The surface this binder covered on ThiS, a sulfur carrier protein from Halobacteria, was a patch of β-strands and the loops around them. An isoleucine and a tyrosine lay exposed there beside a lysine and an arginine, bordered by prolines and a short, nonpolar helical turn.

Target sequence: MATIKLPAVLVGGSATSEVDVAGDTVRELFENHADEHGPELKDSVLEDGEIKEFINVYVEGTPVESVTAEVPEDAQVRVIPAASGGR

Starting minibinder, 92 residues: MSPEIRAELEEMIEFLAENMLRNLVEAGDIENLEEKLEELKRELRKYAKALHKFYKGKVEDDDLKELLRMAEKYFNIYKEIAKRELEEIRNQ

Modelled complex:
């Protein structure tokens, strides 16, 4: 299980939340989150199965470039809007 | 901005500051350190501006000054930590 820290702006909430989700890759985490909690986060982060340019995903403090990035057990995953995205 | 949104933005800015400066220490790159630090500071300020823009509708125009103060605050905290850690590595 990994813990995803979610900004309110991406999930339509009023405060930051944390959610435990199963998955071995970034793609699996967002897909499994969508299966359990609805499509809103996945649709905010991914476009055509790839991470959007204006979204940064961090796994254990390291930015990832691809949805295929591995997610260790008990990893902290953060989603943060990006200043420059993939520029 | 609401207290909840302020806390969320501050936490993001602190995370970004801590993260960039920890990565600097882990890379061990001390060549042109002061120049690299100024580059990272500019990057954090760009992040603060982007966050302000992204939170349109939840923050006001005047909140940008506070986000830039947060960026300055946390950058300086983690810069001093990073400089101490790099000096300790250098002295081993």
């Amino acid at each position: 299980m990994a813990t995803i820290k979610l900004p309110a702006v991406l999930v339509g909430g009023s405060a930051t939340s944390e959610v435990d989700v199963a998955g071995d890759t970034v793609r699996e985490l967002f897909e499994n989150h969508a299966d359990e909690h609805g499509p809103e986060l996945k649709d905010s982060v991914l476009e055509d199965g790839e991470i959007k340019e204006f979204i940064n995903v961090y796994v254990e403090g390291t930015p990832v470039e691809s949805v295929t990035a591995e997610v260790p057990e008990d990893a902290q995953v953060r989603v943060i809007p990006a200043a420059s995205g993939g520029r | 901005m609401s207290p909840e949104i302020r806390a969320e933005l501050e936490e993001m800015i602190e995370f970004l500051a801590e993260n960039m400066l920890r990565n600097l220490v882990e890379a061990g790159d001390i060549e042109n350190l002061e120049e690299k630090l100024e580059e990272l500071k500019r990057e954090l300020r760009k992040y603060a501006k982007a966050l302000h823009k992204f939170y349109k509708g939840k923050v006001e125009d005047d909140d940008l000054k506070e986000l830039l103060r947060m960026a300055e605050k946390y950058f300086n905290i983690y810069k001093e930590i990073a400089k101490r850690e790099l000096e300790e590595i250098r002295n081993q």

The binder's first helix lay across the strands, while its second met the target's Val9, Leu10 and the stretch around Pro81. Every structure and every change in binding described here came from a computational model judging predicted interfaces, so none was measured. Each round was built on and compared with the best design so far, which I'll call the template.

Round 1 tried p.Glu8Lys in the first helix. The binder's Glu8 had rested against the target's Pro7 and Ala8, hydrogen bonding to the backbone of that alanine and to Thr16. For this substitution, the model expected binding to fall. It could not place the variant with confidence, leaving no new contacts to read. A carboxylate accepts hydrogen bonds and a lysine side chain cannot, which probably mattered.

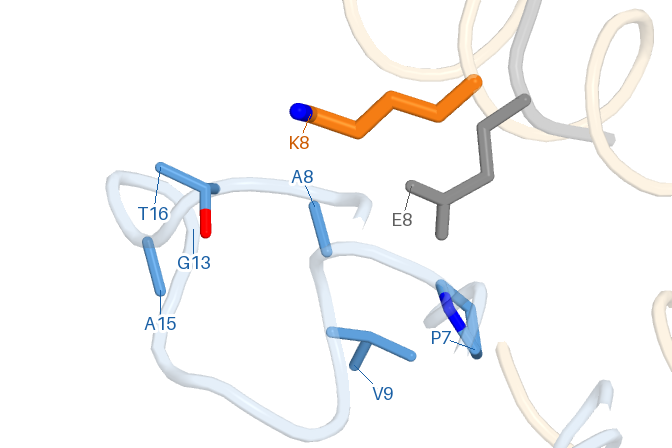
The p.Glu8Lys site near target Pro7, Ala8 and Thr16, with the old side chain gray, the new one orange and target residues blue. In every panel, a dashed line is a polar contact in that particular model; the description keeps to bonds found in a majority of the models.

Round 2 paired p.Glu8Ala with p.Met12Arg, changing that same glutamate and a methionine that had touched the target's Pro7 and Pro81. If both were made, binding would probably be compromised. No reliable arrangement emerged. Alanine lacks the glutamate's hydrogen bonding group, and arginine would bring charge into a nonpolar spot, but I couldn't divide the blame between them.

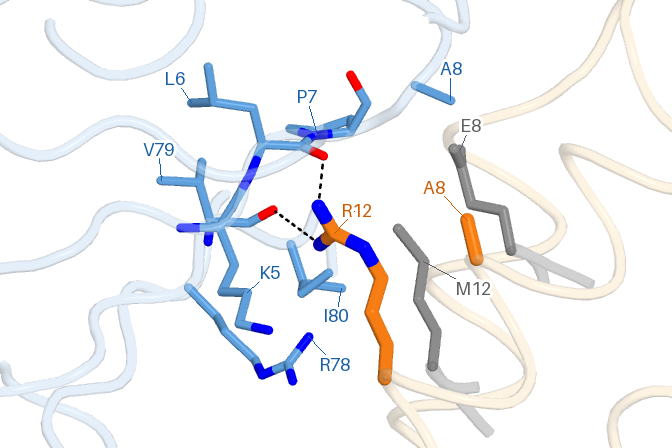
Binder substitutions p.Met12Arg and p.Glu8Ala, with target Pro7, Ala8, Arg78 and Ile80.

In round 3, p.Glu11Leu replaced a first-helix glutamate that had formed a salt bridge with the target's Lys5. On this prediction, the substitution would make binding weaker. The variant's position on the target was uncertain, but leucine cannot pair with a charge, so losing the salt bridge was the likely cost.

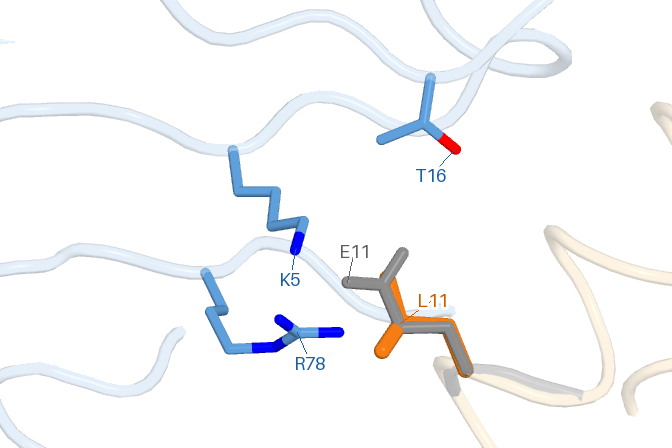
The p.Glu11Leu variant laid onto the template's pose, beside target Lys5, Thr16 and Arg78.

Round 4 used p.Glu8Leu on the binder residue that had hydrogen bonded to the target's Ala8 and Thr16. I'd call this a predicted loser for binding the target. The model settled on no trustworthy complex. Leucine could in principle still cover the target's Pro7, which suggested that nonpolar contact alone was no substitute for the hydrogen bonds.

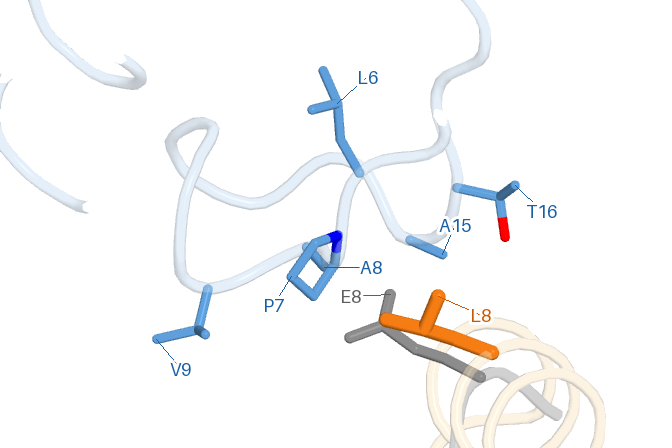
A close view of p.Glu8Leu among target Pro7, Ala8, Ala15 and Thr16.

Round 5 combined p.Leu16Met in the first helix with p.Lys46Arg in the second. Leu16 had leaned on the target's Ile80, while Lys46 had no lasting partner. For this pair, the model expected binding to hold, and the template was kept. Met16 only grazed the target's Tyr58 and Ile80, and Arg46 found no steady contact. Elsewhere, binder Glu4 reached target Ala15 and binder Met12 reached target Ile80. Both swaps conserved the chemistry, which may explain the lack of net change.

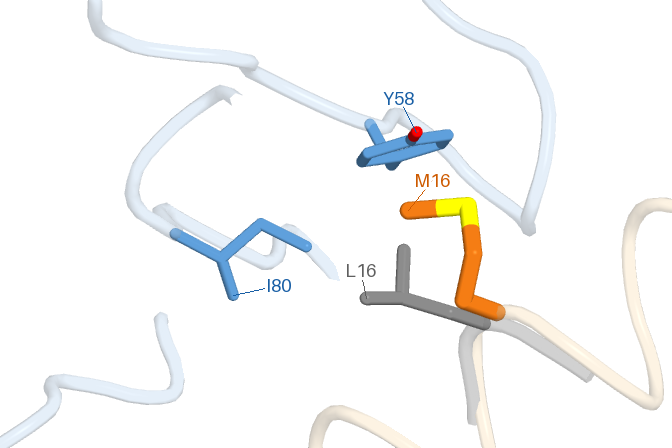
The p.Leu16Met site with target Tyr58 and Ile80.

Round 6 brought p.Arg22Lys and p.Glu43Ala. Arg22, in the first helix, had just brushed the target's Gly61, and Glu43, in the second, had made no consistent contact. With both changes, binding would be expected to suffer. The variant could not be docked confidently, and the sparse original contacts didn't explain the result.

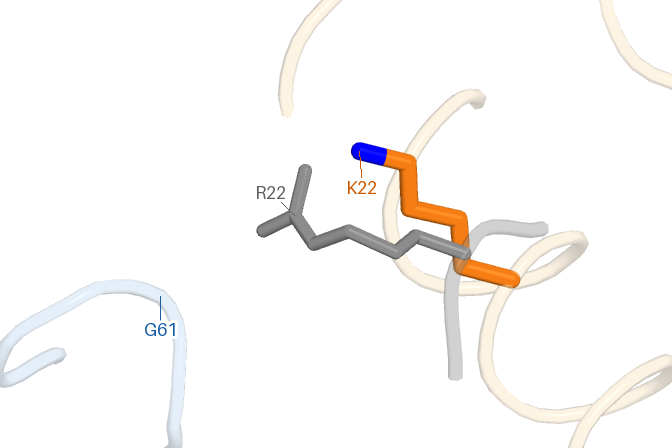
Binder substitution p.Arg22Lys next to target Gly61.

In round 7, p.Asn19Pro changed a first-helix residue that had sat against the target's Tyr58 and hydrogen bonded to the backbone of Gly61. The prediction was for weaker binding. There was no dependable structure to inspect. Proline cannot donate that hydrogen bond and also tends to kink a helix, so either effect could have contributed.

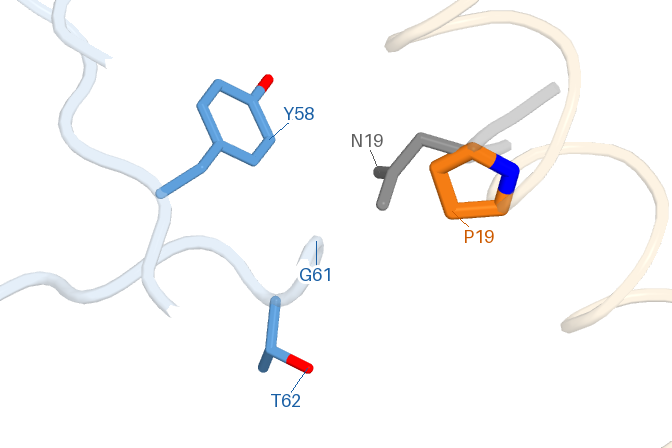
The p.Asn19Pro site alongside target Tyr58, Gly61 and Thr62.

Round 8 applied p.Glu11Pro to the binder's salt bridge partner for target Lys5. Going by the model, I'd call it a loser for binding. Its placement was unresolved. Like leucine, proline removed the negative charge, and it may have strained the helix as well.

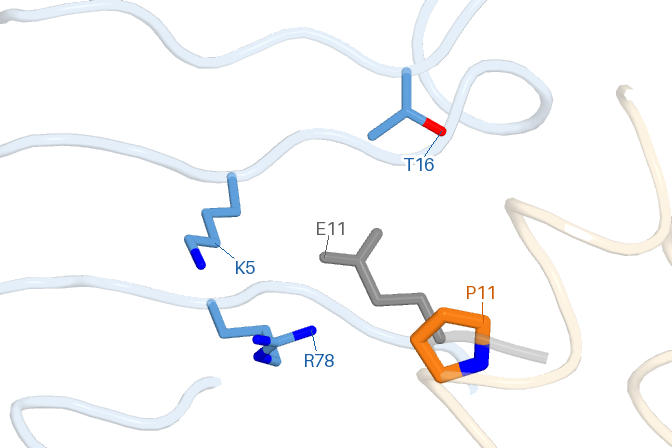
A close view of p.Glu11Pro with target Lys5, Thr16 and Arg78.

Round 9 tried p.Glu11Asp, shortening the side chain that had paired with the target's Lys5. For this substitution, the model expected binding to rise, and the variant became the template. Asp11 formed salt bridges with both Lys5 and Arg78 of the target. The shorter acid apparently held its charge where both basic groups could share it, which also fit the losses with uncharged leucine and proline.

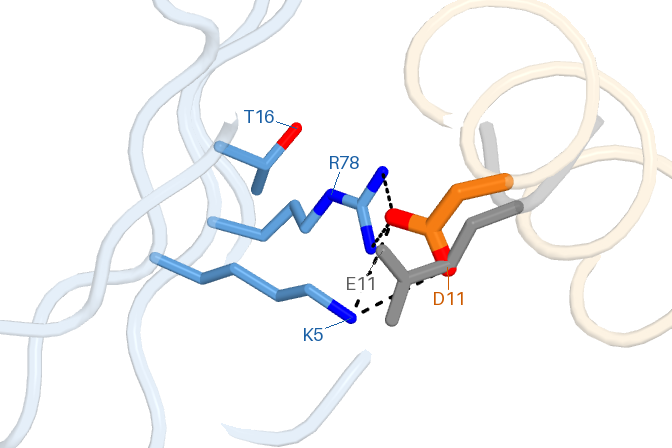
Binder substitution p.Glu11Asp with target Lys5, Thr16 and Arg78.

Round 10 made p.Phe15Leu on the Asp11 template. Phe15, in the first helix, had nestled among the target's Tyr58, Arg78 and Ile80. If this substitution were made, binding would probably be badly compromised. The model offered no convincing pose. My reading was that the smaller leucine could not span those side chains as a broad, flat ring did.

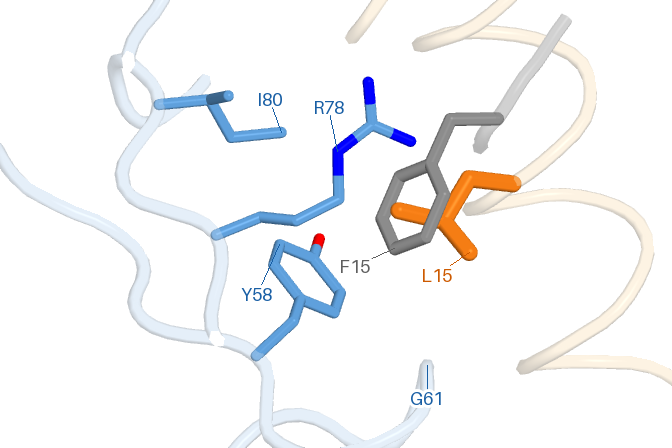
The p.Phe15Leu site facing target Tyr58, Arg78 and Ile80.

In round 11, p.Met12Ile replaced the binder methionine that had lain against the target's Pro7 and Pro81. On this prediction, binding would be far stronger, so Ile12 joined Asp11 in the template. The isoleucine packed against the target's Ile80 instead, and binder Asn19 lost its contact with target Tyr58. A compact, branched side chain may have fitted more snugly while giving up less freedom of motion, though the contacts alone didn't account for so large a gain.

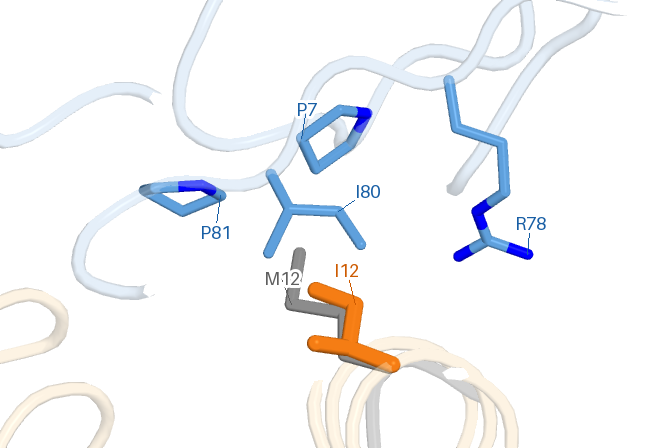
A close view of p.Met12Ile with target Pro7, Ile80 and Pro81.

Round 12 moved to the second helix with p.Phe54Lys. The binder's Phe54 had covered the target's Val9, Leu10, Pro81 and Ala82. I'd call this a heavy loser for predicted binding. The complex was too uncertain to yield contacts. Those target residues were all nonpolar, so a lysine presumably lost the ring's packing and found nothing to offset its charge.

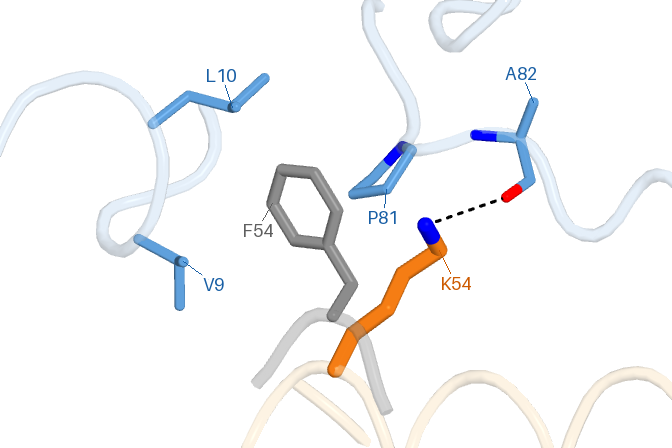
Binder substitution p.Phe54Lys among target Val9, Leu10, Pro81 and Ala82.

Round 13 joined p.Phe15Asn to p.Glu43Asn. The phenylalanine had contacted the target's Tyr58, Arg78 and Ile80, whereas the glutamate had no regular partner. For the pair, the model expected binding to fall sharply. It found no clear way to seat the variant. I suspected the loss of the ring, given round 10, but neither substitution was tested alone.

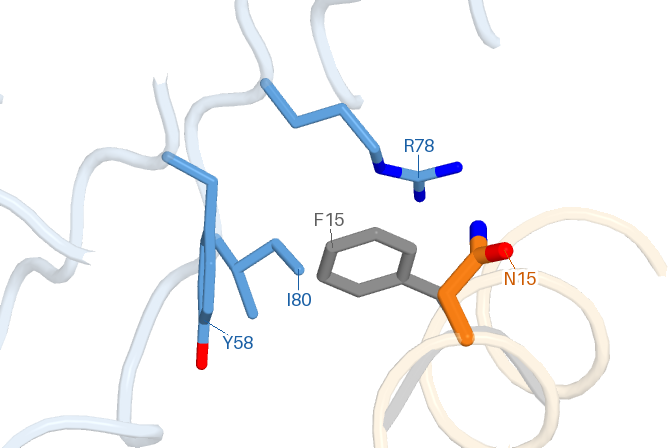
The variant carrying p.Phe15Asn laid onto the template's pose, with target Tyr58, Arg78 and Ile80.

Round 14 combined p.Phe15Trp and p.Phe54Thr, changing the binder's ring over target Tyr58, Arg78 and Ile80 and its ring over Val9, Leu10, Pro81 and Ala82. If both were made, binding would be expected to weaken. Trp15 kept the old partners and added the target's Gly61, while Thr54 touched only Pro81 and hydrogen bonded to its backbone. Binder Leu16 and Tyr47 picked up target Ile80 and Ser84, respectively, but binder Glu4 and Leu51 let go of Ala15 and Pro81. Poorer coverage of the target's Val9 and Leu10 was a plausible cause, leaving tryptophan's own effect unknown.

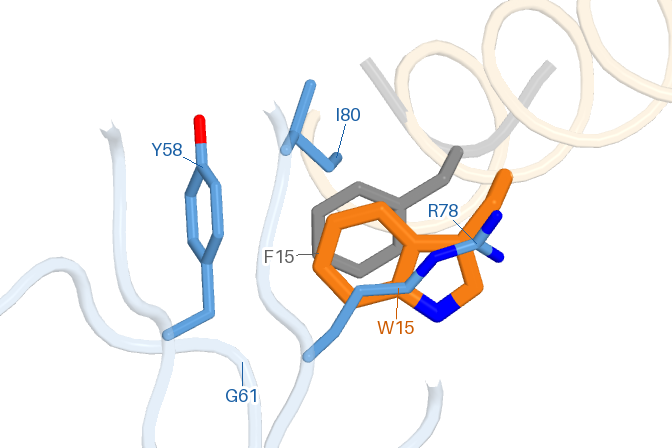
The p.Phe15Trp site with target Tyr58, Gly61, Arg78 and Ile80.

In round 15, p.Glu8Tyr replaced the glutamate that had touched the target's Pro7 and hydrogen bonded to its Ala8 and Thr16. On this prediction, binding would be far weaker. Tyr8 lay against the target's Lys5, Leu6 and Pro7 and hydrogen bonded to the backbone of Val79, and the binder shifted. Its Phe15 gained target Gly61 and its Leu16 gained Ile80, but its Glu4, Phe54 and Tyr55 lost Ala15, Leu10 and Val9, respectively. Together with the earlier replacements, this suggested that the glutamate's hydrogen bonds helped keep both helices in register.

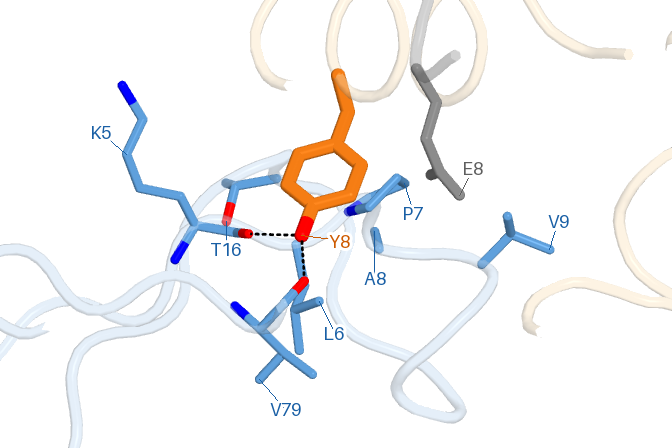
A close view of p.Glu8Tyr with target Lys5, Leu6, Pro7 and Val79.

Round 16 paired p.Asn23Leu in the first helix with p.Tyr47Gln in the second. Asn23 had lacked a stable contact, and Tyr47 had rested on the target's Ala83. I'd call the pair a predicted winner for binding, and both entered the template. Leu23 skimmed the target's Gly61 and Pro63, and Gln47 lightly met Ser84. Meanwhile, binder Asn19 packed against target Gly61, and binder Arg22 hydrogen bonded to that glycine's backbone. The benefit may have come from seating the first helix better on this loop, though neither substitution could be credited separately.

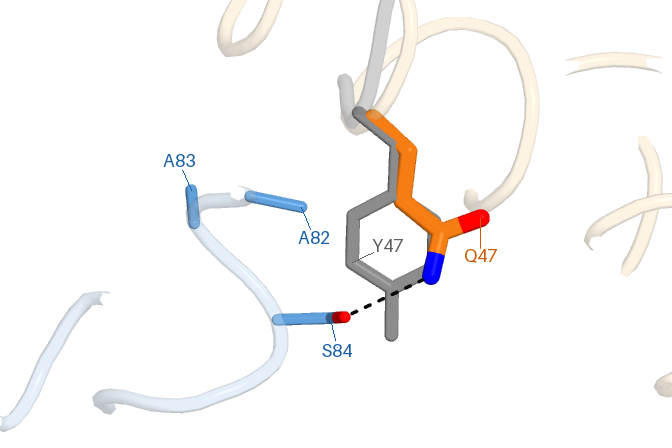
Binder substitution p.Tyr47Gln beside target Ala82, Ala83 and Ser84.

Round 17 tried p.Ile12Tyr, where the isoleucine had pressed against the target's Ile80. For this substitution, the model expected binding to fall steeply. Tyr12 touched the target's Pro7 as well as Ile80, and binder Leu16 also reached Ile80. Extra contact evidently did not mean a better fit, perhaps because the large ring crowded the space or buried its hydroxyl without a partner.

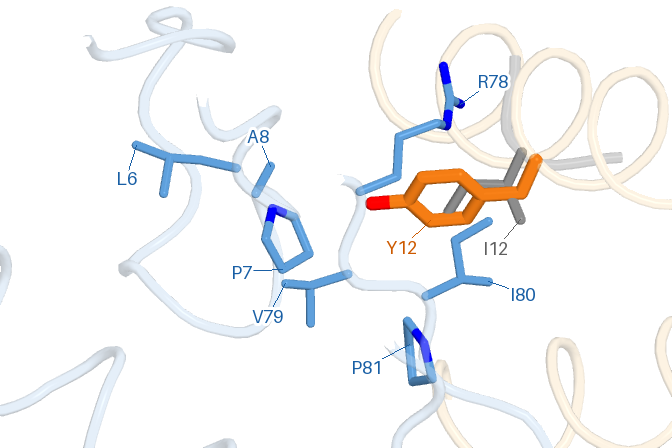
The p.Ile12Tyr site among target Pro7, Ile80 and Pro81.

The best design overall was the template from round 16, carrying p.Glu11Asp, p.Met12Ile, p.Asn23Leu and p.Tyr47Gln. It was predicted to bind far better than the starting design, and its interface was modelled with confidence.

Final sequence: MSPEIRAELEDIIEFLAENMLRLLVEAGDIENLEEKLEELKRELRKQAKALHKFYKGKVEDDDLKELLRMAEKYFNIYKEIAKRELEEIRNQ

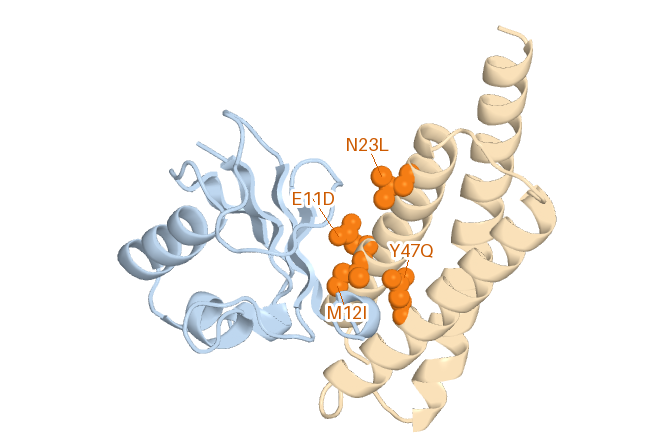
The whole final complex, with the target pale blue, the binder pale orange and the side chains that differ from the start as orange spheres.

For a binder to this surface, the predictions favored a first helix with a nonpolar center and well-placed polar anchors. That meant glutamate at binder position 8 to hydrogen bond with the target's Ala8 and Thr16, and aspartate at 11 to bridge Lys5 and Arg78. It also meant a compact isoleucine at 12 against the target's Ile80, and phenylalanine at 15 across Tyr58, Arg78 and Ile80. Hydrogen bond donors at 19 and 22 held the backbone of the target's Gly61, with leucine at 23 and glutamine at 47 favored as a pair. On the second helix, the model preferred phenylalanine at 54 over the target's Val9, Leu10 and Pro81, flanked by the binder's Leu51 and Tyr55.

The predictions argued against giving up the acids at binder positions 8 and 11, putting proline in the first helix, shrinking the ring at 15, placing lysine at 54, or enlarging 12 to tyrosine.